Designing a Minibinder Against a DUF1842 Protein from Chitinophaga

The target is a DUF1842 domain-containing protein from Chitinophaga, and the sequence used here may represent just one domain of it.

Target sequence: MLKTVHIEAPAHNGLFAVQMDIGVNQPGAPVLHISLSVCPDTRQLTGTGQLLANTRSHSFGITYLKGYCFSMPVTAAVEFPNVLIIMGVPYLAPRFSNAVPQPNMEIFLELDNAWKSGFCTYKYESDCAWYTVARVPAGFMEPRMLASVV

The site lies mostly on beta strands, with some help from a loop. It presents aromatic and aliphatic side chains, including Y68, F70, V83, I85, M87 and F108, along with charged ones such as R43, E106 and K123. The binder is a helical miniprotein of 63 residues.

Starting binder sequence: MKITYKELRKIAEEYVDDPDKLLDVLAELWDKISFQMAVEVYEVLYDNAGDIEALIEYLKEKE

Modelled complex:
Amino acid sequence: MLKTVHIEAPAHNGLFAVQMDIGVNQPGAPVLHISLSVCPDTRQLTGTGQLLANTRSHSFGITYLKGYCFSMPVTAAVEFPNVLIIMGVPYLAPRFSNAVPQPNMEIFLELDNAWKSGFCTYKYESDCAWYTVARVPAGFMEPRMLASVV
Amino acid sequence: MKITYKELRKIAEEYVDDPDKLLDVLAELWDKISFQMAVEVYEVLYDNAGDIEALIEYLKEKE
Repeated sequence: MLKTVHIEAPAHNGLFAVQMDIGVNQPGAPVLHISLSVCPDTRQLTGTGQLLANTRSHSFGITYLKGYCFSMPVTAAVEFPNVLIIMGVPYLAPRFSNAVPQPNMEIFLELDNAWKSGFCTYKYESDCAWYTVARVPAGFMEPRMLASVV
Repeated sequence: MKITYKELRKIAEEYVDDPDKLLDVLAELWDKISFQMAVEVYEVLYDNAGDIEALIEYLKEKE
């Protein structure tokens, strides 16, 4: 049985930046902002994330992100050929302990060939409980939308 | 409940001739696959050009 592989020119070569807003722009809905440095040659990424929830009841710190990216050969049937699997740990020094900070976020991100938009499922820890945000849009929000929330 | 390496191997065997379908199934199961297992699976598949038999052999070694 032949496997079909369709190879197109890569959308990005070498190290590049990805900055996205993940979520829906509705009152009370969480929005996750990520800023990543992606190296496709090594399939590694690092960056930061910040969960921008409804701020009346909780503030979220910056999360350090580290993960992997995998780019599938693009075919006519593949809408999101770029898969990113990311883990987040809190960006806070231990106050009274030598304990290593534990992961507080996991992100599964599917992006189009141009790395501009897609869908994301992520989970995060808040107040000793884990919450899942399932398959929400991922893309670039214009800065005026973020400022208008203020 | 997370999927074990043995359970994932059986899923991979079910789709051994259909790598595109296996990738769809893996995306649907992401919440049930541990972070480390997900990275291992995608790395093996992508390092071997989607060769599901290579993934199956990897999972046998891990289980």

At the outset, the binder meets the target through A27, W30 and D31 on helix 2, and F35, V39, Y42, E43, Y46 and D47 on helix 3. Each mutant is made from the running best and compared with it. All structures and binding outcomes here are predicted by computation, and none is measured.

We begin with A to W at position 27, in helix 2, where the alanine rests against target F108. The predicted verdict on binding is steady, and the alanine stays. The tryptophan keeps F108, reaches target E110, C120 and T121, and forms a hydrogen bond with E110. Elsewhere, binder V39 picks up target I85 while binder Y46 loses target M72. Gains and losses may simply cancel.

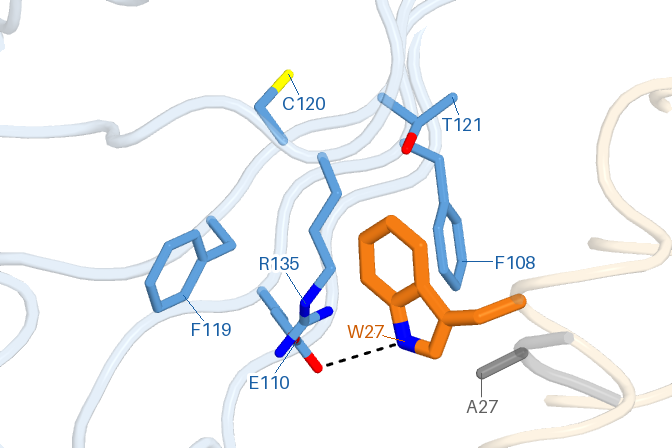
A to W at position 27, with the old side chain in gray, the new one in orange, and target residues including F108, E110, C120 and T121 in blue. Throughout, dashed lines are the polar contacts of just the one model drawn; the text counts only contacts that most of the models share.

Consider W to D at position 30, also in helix 2. The tryptophan lies across target E106, I107, F108 and T121. Carrying this mutation, the binder is predicted to be weaker than the running best, so the aspartate is dropped. The mutant cannot be placed reliably on the target. A short, charged side chain is probably a poor cover for the largely nonpolar surface around target F108.

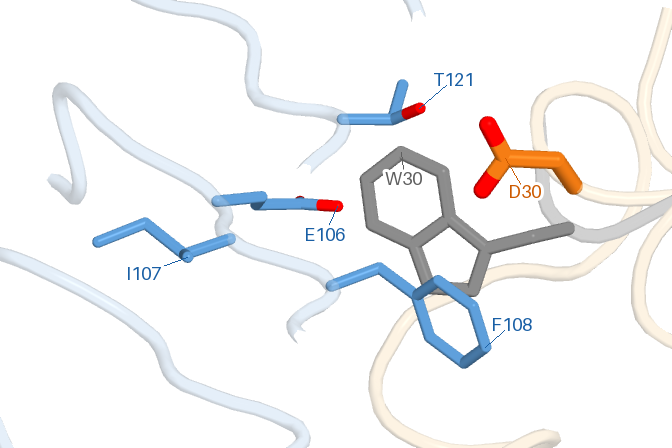
W to D at position 30, laid onto the earlier design's pose, with target E106, I107, F108 and T121.

A change is made in helix 3: V to A at position 39, where the valine touches target Y68. The computed outcome for binding is a decline, and the valine is kept. No dependable bound structure emerges. Alanine lacks the branching methyl groups of valine, so it plausibly leaves a gap beside the target's aromatic ring.

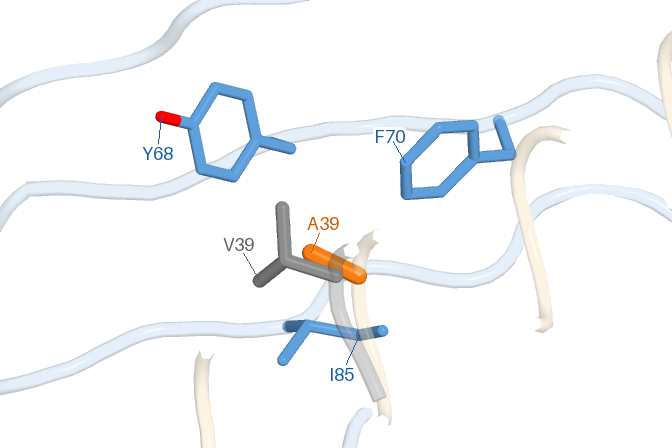
V to A at position 39, with target Y68, F70 and I85.

Now take W to L at position 30, again replacing the ring that covers target E106, I107, F108 and T121. This mutant's predicted affinity stays level with the running best, which keeps its tryptophan. Leucine holds on to target F108 and T121, and binder V39 gains target I85. Set beside the aspartate result, this suggests that nonpolar character matters more here than the full reach of the ring.

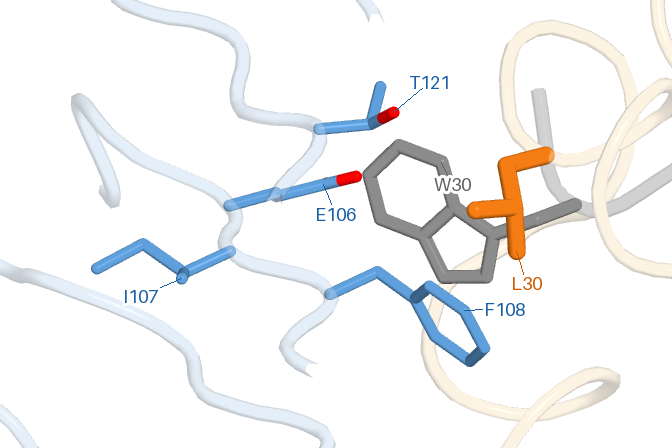
W to L at position 30, with target E106, I107, F108 and T121.

The next mutation is Y to H at position 42. This helix 3 tyrosine sits among target F70, V83, I85 and F108. Modeling suggests that the binder loses a great deal of affinity, and the mutant is set aside. Its placement is too uncertain for contacts to be read. Histidine is aromatic but smaller and more polar, and it is probably ill suited to burial in this hydrophobic cluster.

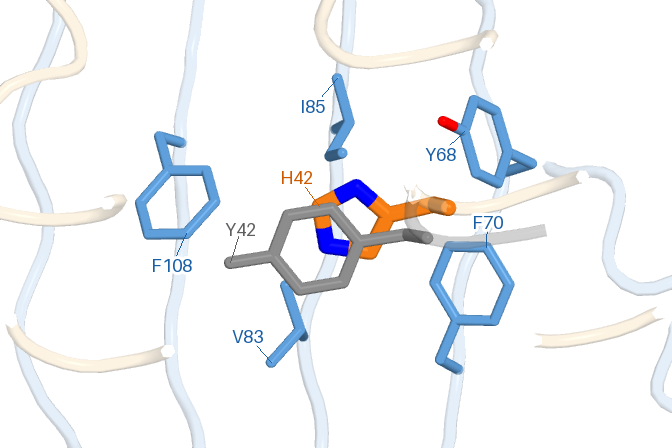
Y to H at position 42, with target Y68, F70, V83, I85 and F108.

Back in helix 2, D to A at position 20 replaces an aspartate that has no consistent contact with the target. The predicted verdict is improved binding, and this mutant becomes the running best. The alanine settles against A77 in a target loop. A methyl group can approach a nonpolar surface without the cost of stripping water from a charge, and alanine also favors a helix. Either effect could contribute.

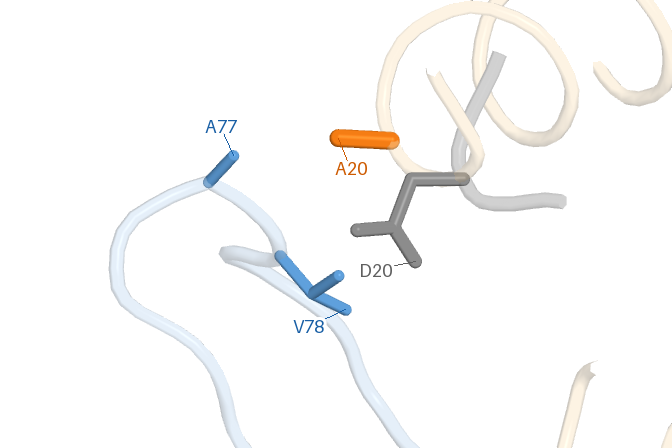
D to A at position 20, with target A77 and V78.

With F to M at position 35, we turn to a helix 3 ring that lies on target I85, I86 and M87. Carrying methionine, the binder is expected to be weaker than the running best, so phenylalanine remains. The new side chain keeps target I85 and M87 but trades I86 for E106, while binder V39 gains target I85. A flat, rigid ring may fit this strand better than a flexible chain does.

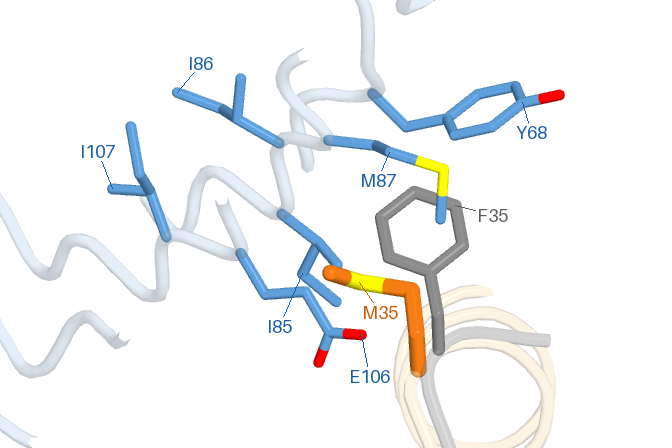
F to M at position 35, with target residues including I85, I86, M87 and E106.

Another change is made in helix 3: D to E at position 47, where the aspartate forms a salt bridge with target R43. The computed outcome for binding is a large improvement, and the mutation joins A20 in the running best. Yet the glutamate only grazes R43, and the contact gained is elsewhere, between binder V39 and target I85. That contact also appears in mutants that do not improve, so the contacts do not explain the result. One possibility is that glutamate supports the helix better than aspartate.

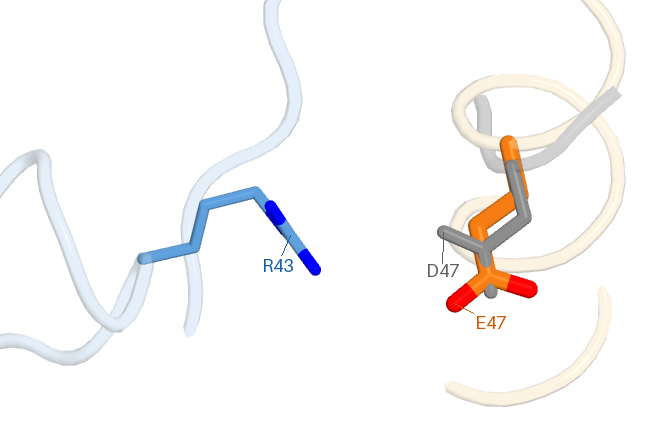
D to E at position 47, with target R43.

E to K at position 53 reverses a charge in helix 4, where the glutamate makes no lasting contact with the target. The mutant's modeled affinity stays level with the running best, and it is not carried forward. The lysine finds no partner on the target either, so this position is presumably too distant for its charge to matter.

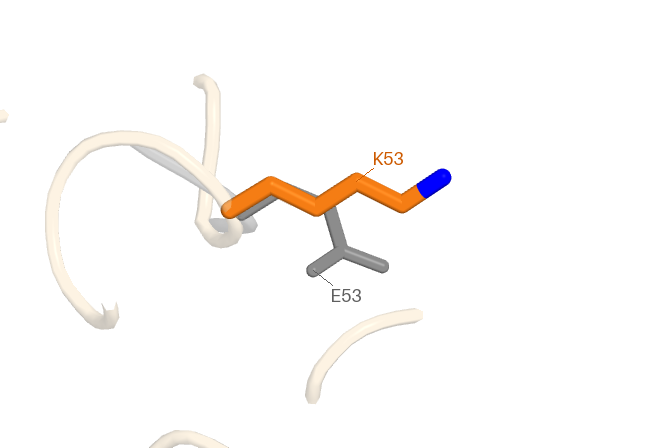
E to K at position 53, with no target residue near enough to be drawn.

A to M at position 49 lengthens a binder loop residue that just brushes target P73. Modeling suggests that the binder retains its affinity, and the alanine stays. Methionine makes the same glancing contact, so its extra length apparently finds no useful surface.

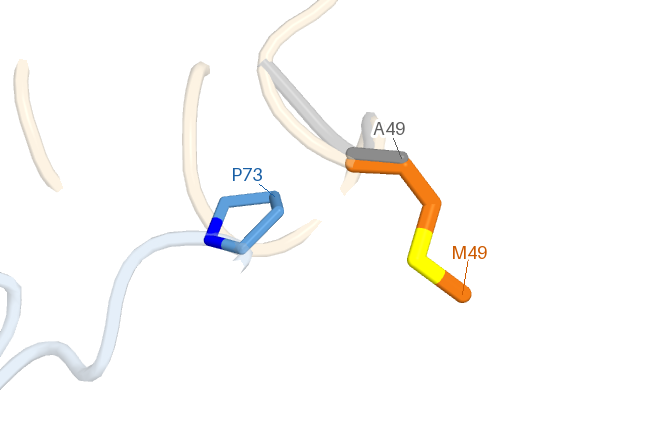
A to M at position 49, with target P73.

Next comes E to L at position 47, removing the carboxylate that lies at the fringe of target R43. The predicted verdict is unchanged binding, and glutamate is retained. Leucine has no stable contact with the target. The earlier gain therefore seems not to require a negative charge, and since leucine also forms helices readily, the helix explanation remains plausible.

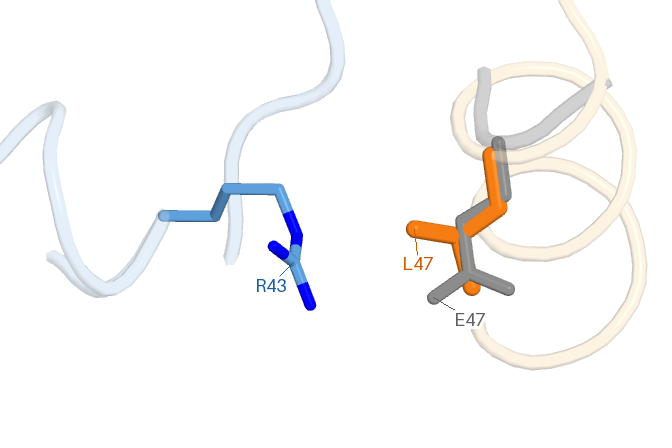
E to L at position 47, with target R43.

A to Y at position 27 revisits the alanine that touches target F108. Carrying tyrosine, the binder is predicted to be weaker than the running best, and the mutation is discarded. The ring contacts target F108, E110 and R135, and the residue hydrogen bonds to target T121, including its backbone. These added contacts do not account for a decline. Nor is size a sufficient explanation, since tryptophan is tolerated here, although in an earlier design. We can say only that neither large ring improves on alanine.

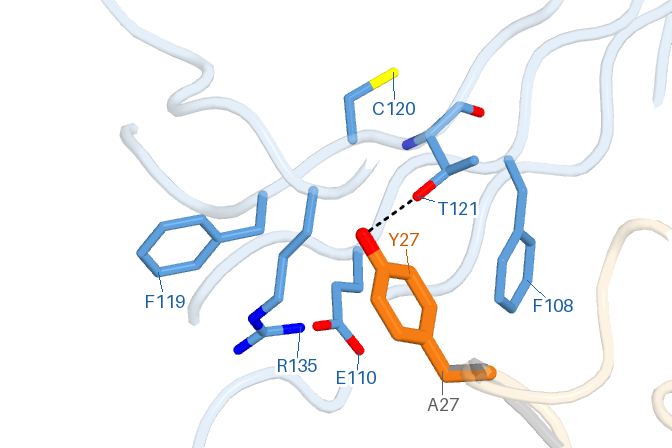
A to Y at position 27, with target residues including F108, E110, T121 and R135.

The binder now receives W to F at position 30. In the running best, the tryptophan spans target E106, I107, F108, T121, Y122 and K123. The computed outcome for binding is no change, and tryptophan stays. Phenylalanine gives up Y122 and K123 but keeps the rest. As with leucine, a sizeable hydrophobic group over target F108 and T121 appears to be enough.

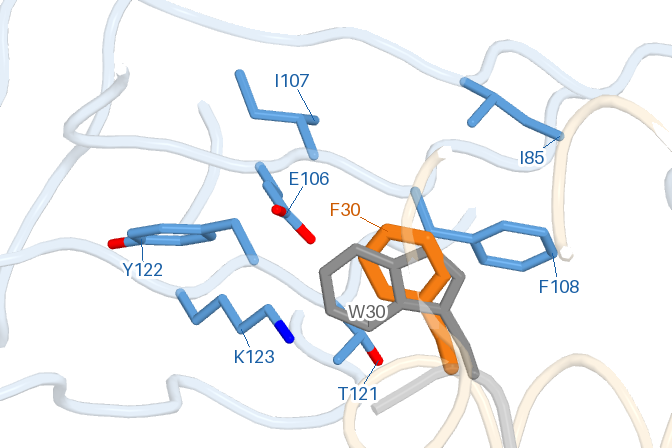
W to F at position 30, with target residues including E106, I107, F108, T121, Y122 and K123.

Consider E to I at position 43, where the helix 3 glutamate leans on target F70. This mutant's predicted affinity sinks far below the running best, so glutamate is kept. Isoleucine still touches F70, but binder W30 loses target Y122 and binder A38 loses target I85. A side chain that branches close to the backbone may shift how the binder sits. Losing a negative charge near target R43 could also play a part.

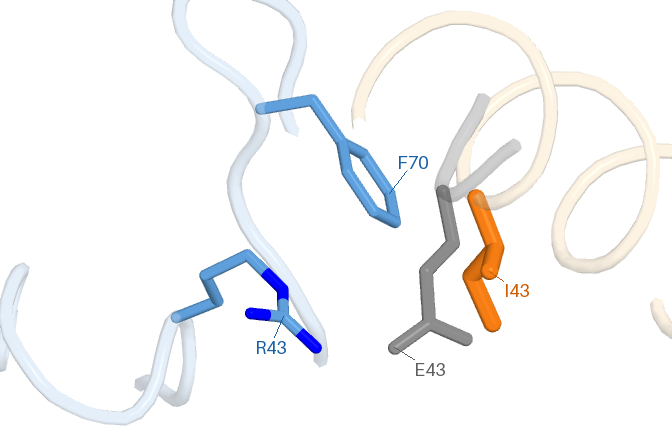
E to I at position 43, with target R43 and F70.

E to K at position 47 reverses the charge of the glutamate that skims target R43. Modeling suggests that the binder keeps its affinity, and the running best is unchanged. The lysine places its positive charge near that of R43 with no evident penalty. Glutamate, leucine and lysine thus fare alike, which suggests that the benefit at this position comes from replacing aspartate with a better helix former.

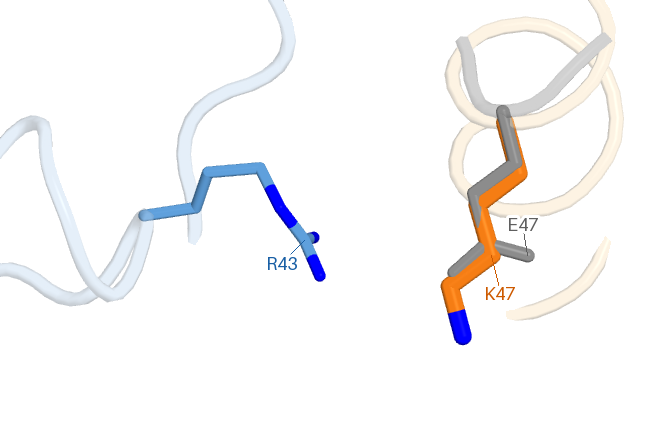
E to K at position 47, with target R43.

A to S at position 38 adds a hydroxyl to a helix 3 residue that sits against target I85. The predicted verdict is improved binding, and this mutant becomes the running best. Serine keeps the I85 contact. Elsewhere, binder D31 gains a hydrogen bond to target T132, and binder V39 lets go of target I85. The serine shows no hydrogen bond of its own to the target, so the benefit may come from a small adjustment in how the helices sit.

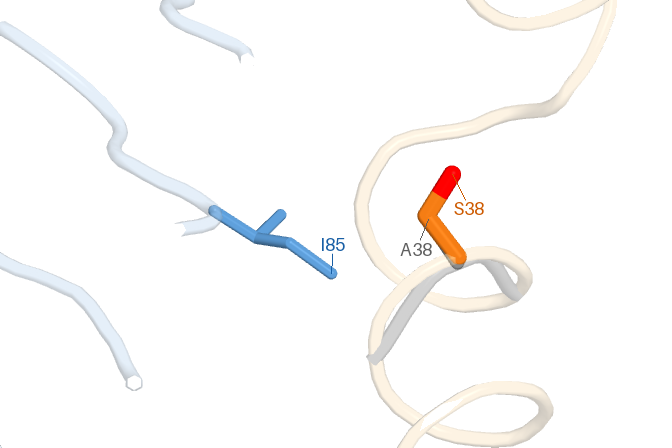
A to S at position 38, with target I85.

The overall best design carries three mutations: D to A at position 20, A to S at position 38 and D to E at position 47. It is predicted to bind far better than the starting design, and its interface is modeled with confidence.

Final binder sequence: MKITYKELRKIAEEYVDDPAKLLDVLAELWDKISFQMSVEVYEVLYENAGDIEALIEYLKEKE

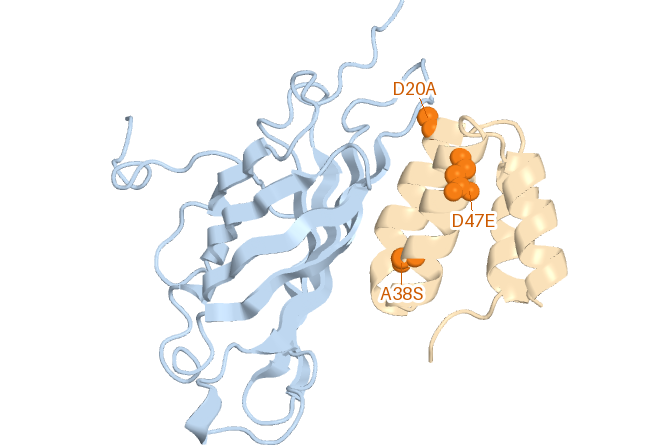
The whole final complex, with the target in pale blue, the binder in pale orange, and the side chains that differ from the start as orange spheres.

What, then, does this target want from a binder? The predictions favor a hydrophobic face laid across its strands. On helix 3, that means tyrosine at position 42 among target F70, M72, V83, I85 and F108, phenylalanine at 35 over target I85, I86 and M87, and valine at 39 against target Y68 and F70. On helix 2, position 30 calls for a large nonpolar side chain, with tryptophan, phenylalanine and leucine all serving. Binder L23 and L45 also meet target M72, and binder Y46 meets target R43, F70 and S71, though no mutant tests these positions.

Around this core, the predictions favor small residues: alanine at binder positions 20 and 27, and serine at 38. They favor glutamate at 43, which in the final model touches target F70 and forms a salt bridge with target R43. Binder D31, also untested, pairs with target K123 and T132. Position 47 seems to need a good helix former, whatever its charge.

The choices predicted to weaken binding are aspartate at binder positions 20, 30 and 47, tyrosine at 27, methionine at 35, alanine at 39 and, most severely among the core contacts, histidine at 42 and isoleucine at 43. Overall, the predictions favor preserving the hydrophobic core and making modest changes around it over adding bulk to collect more contacts.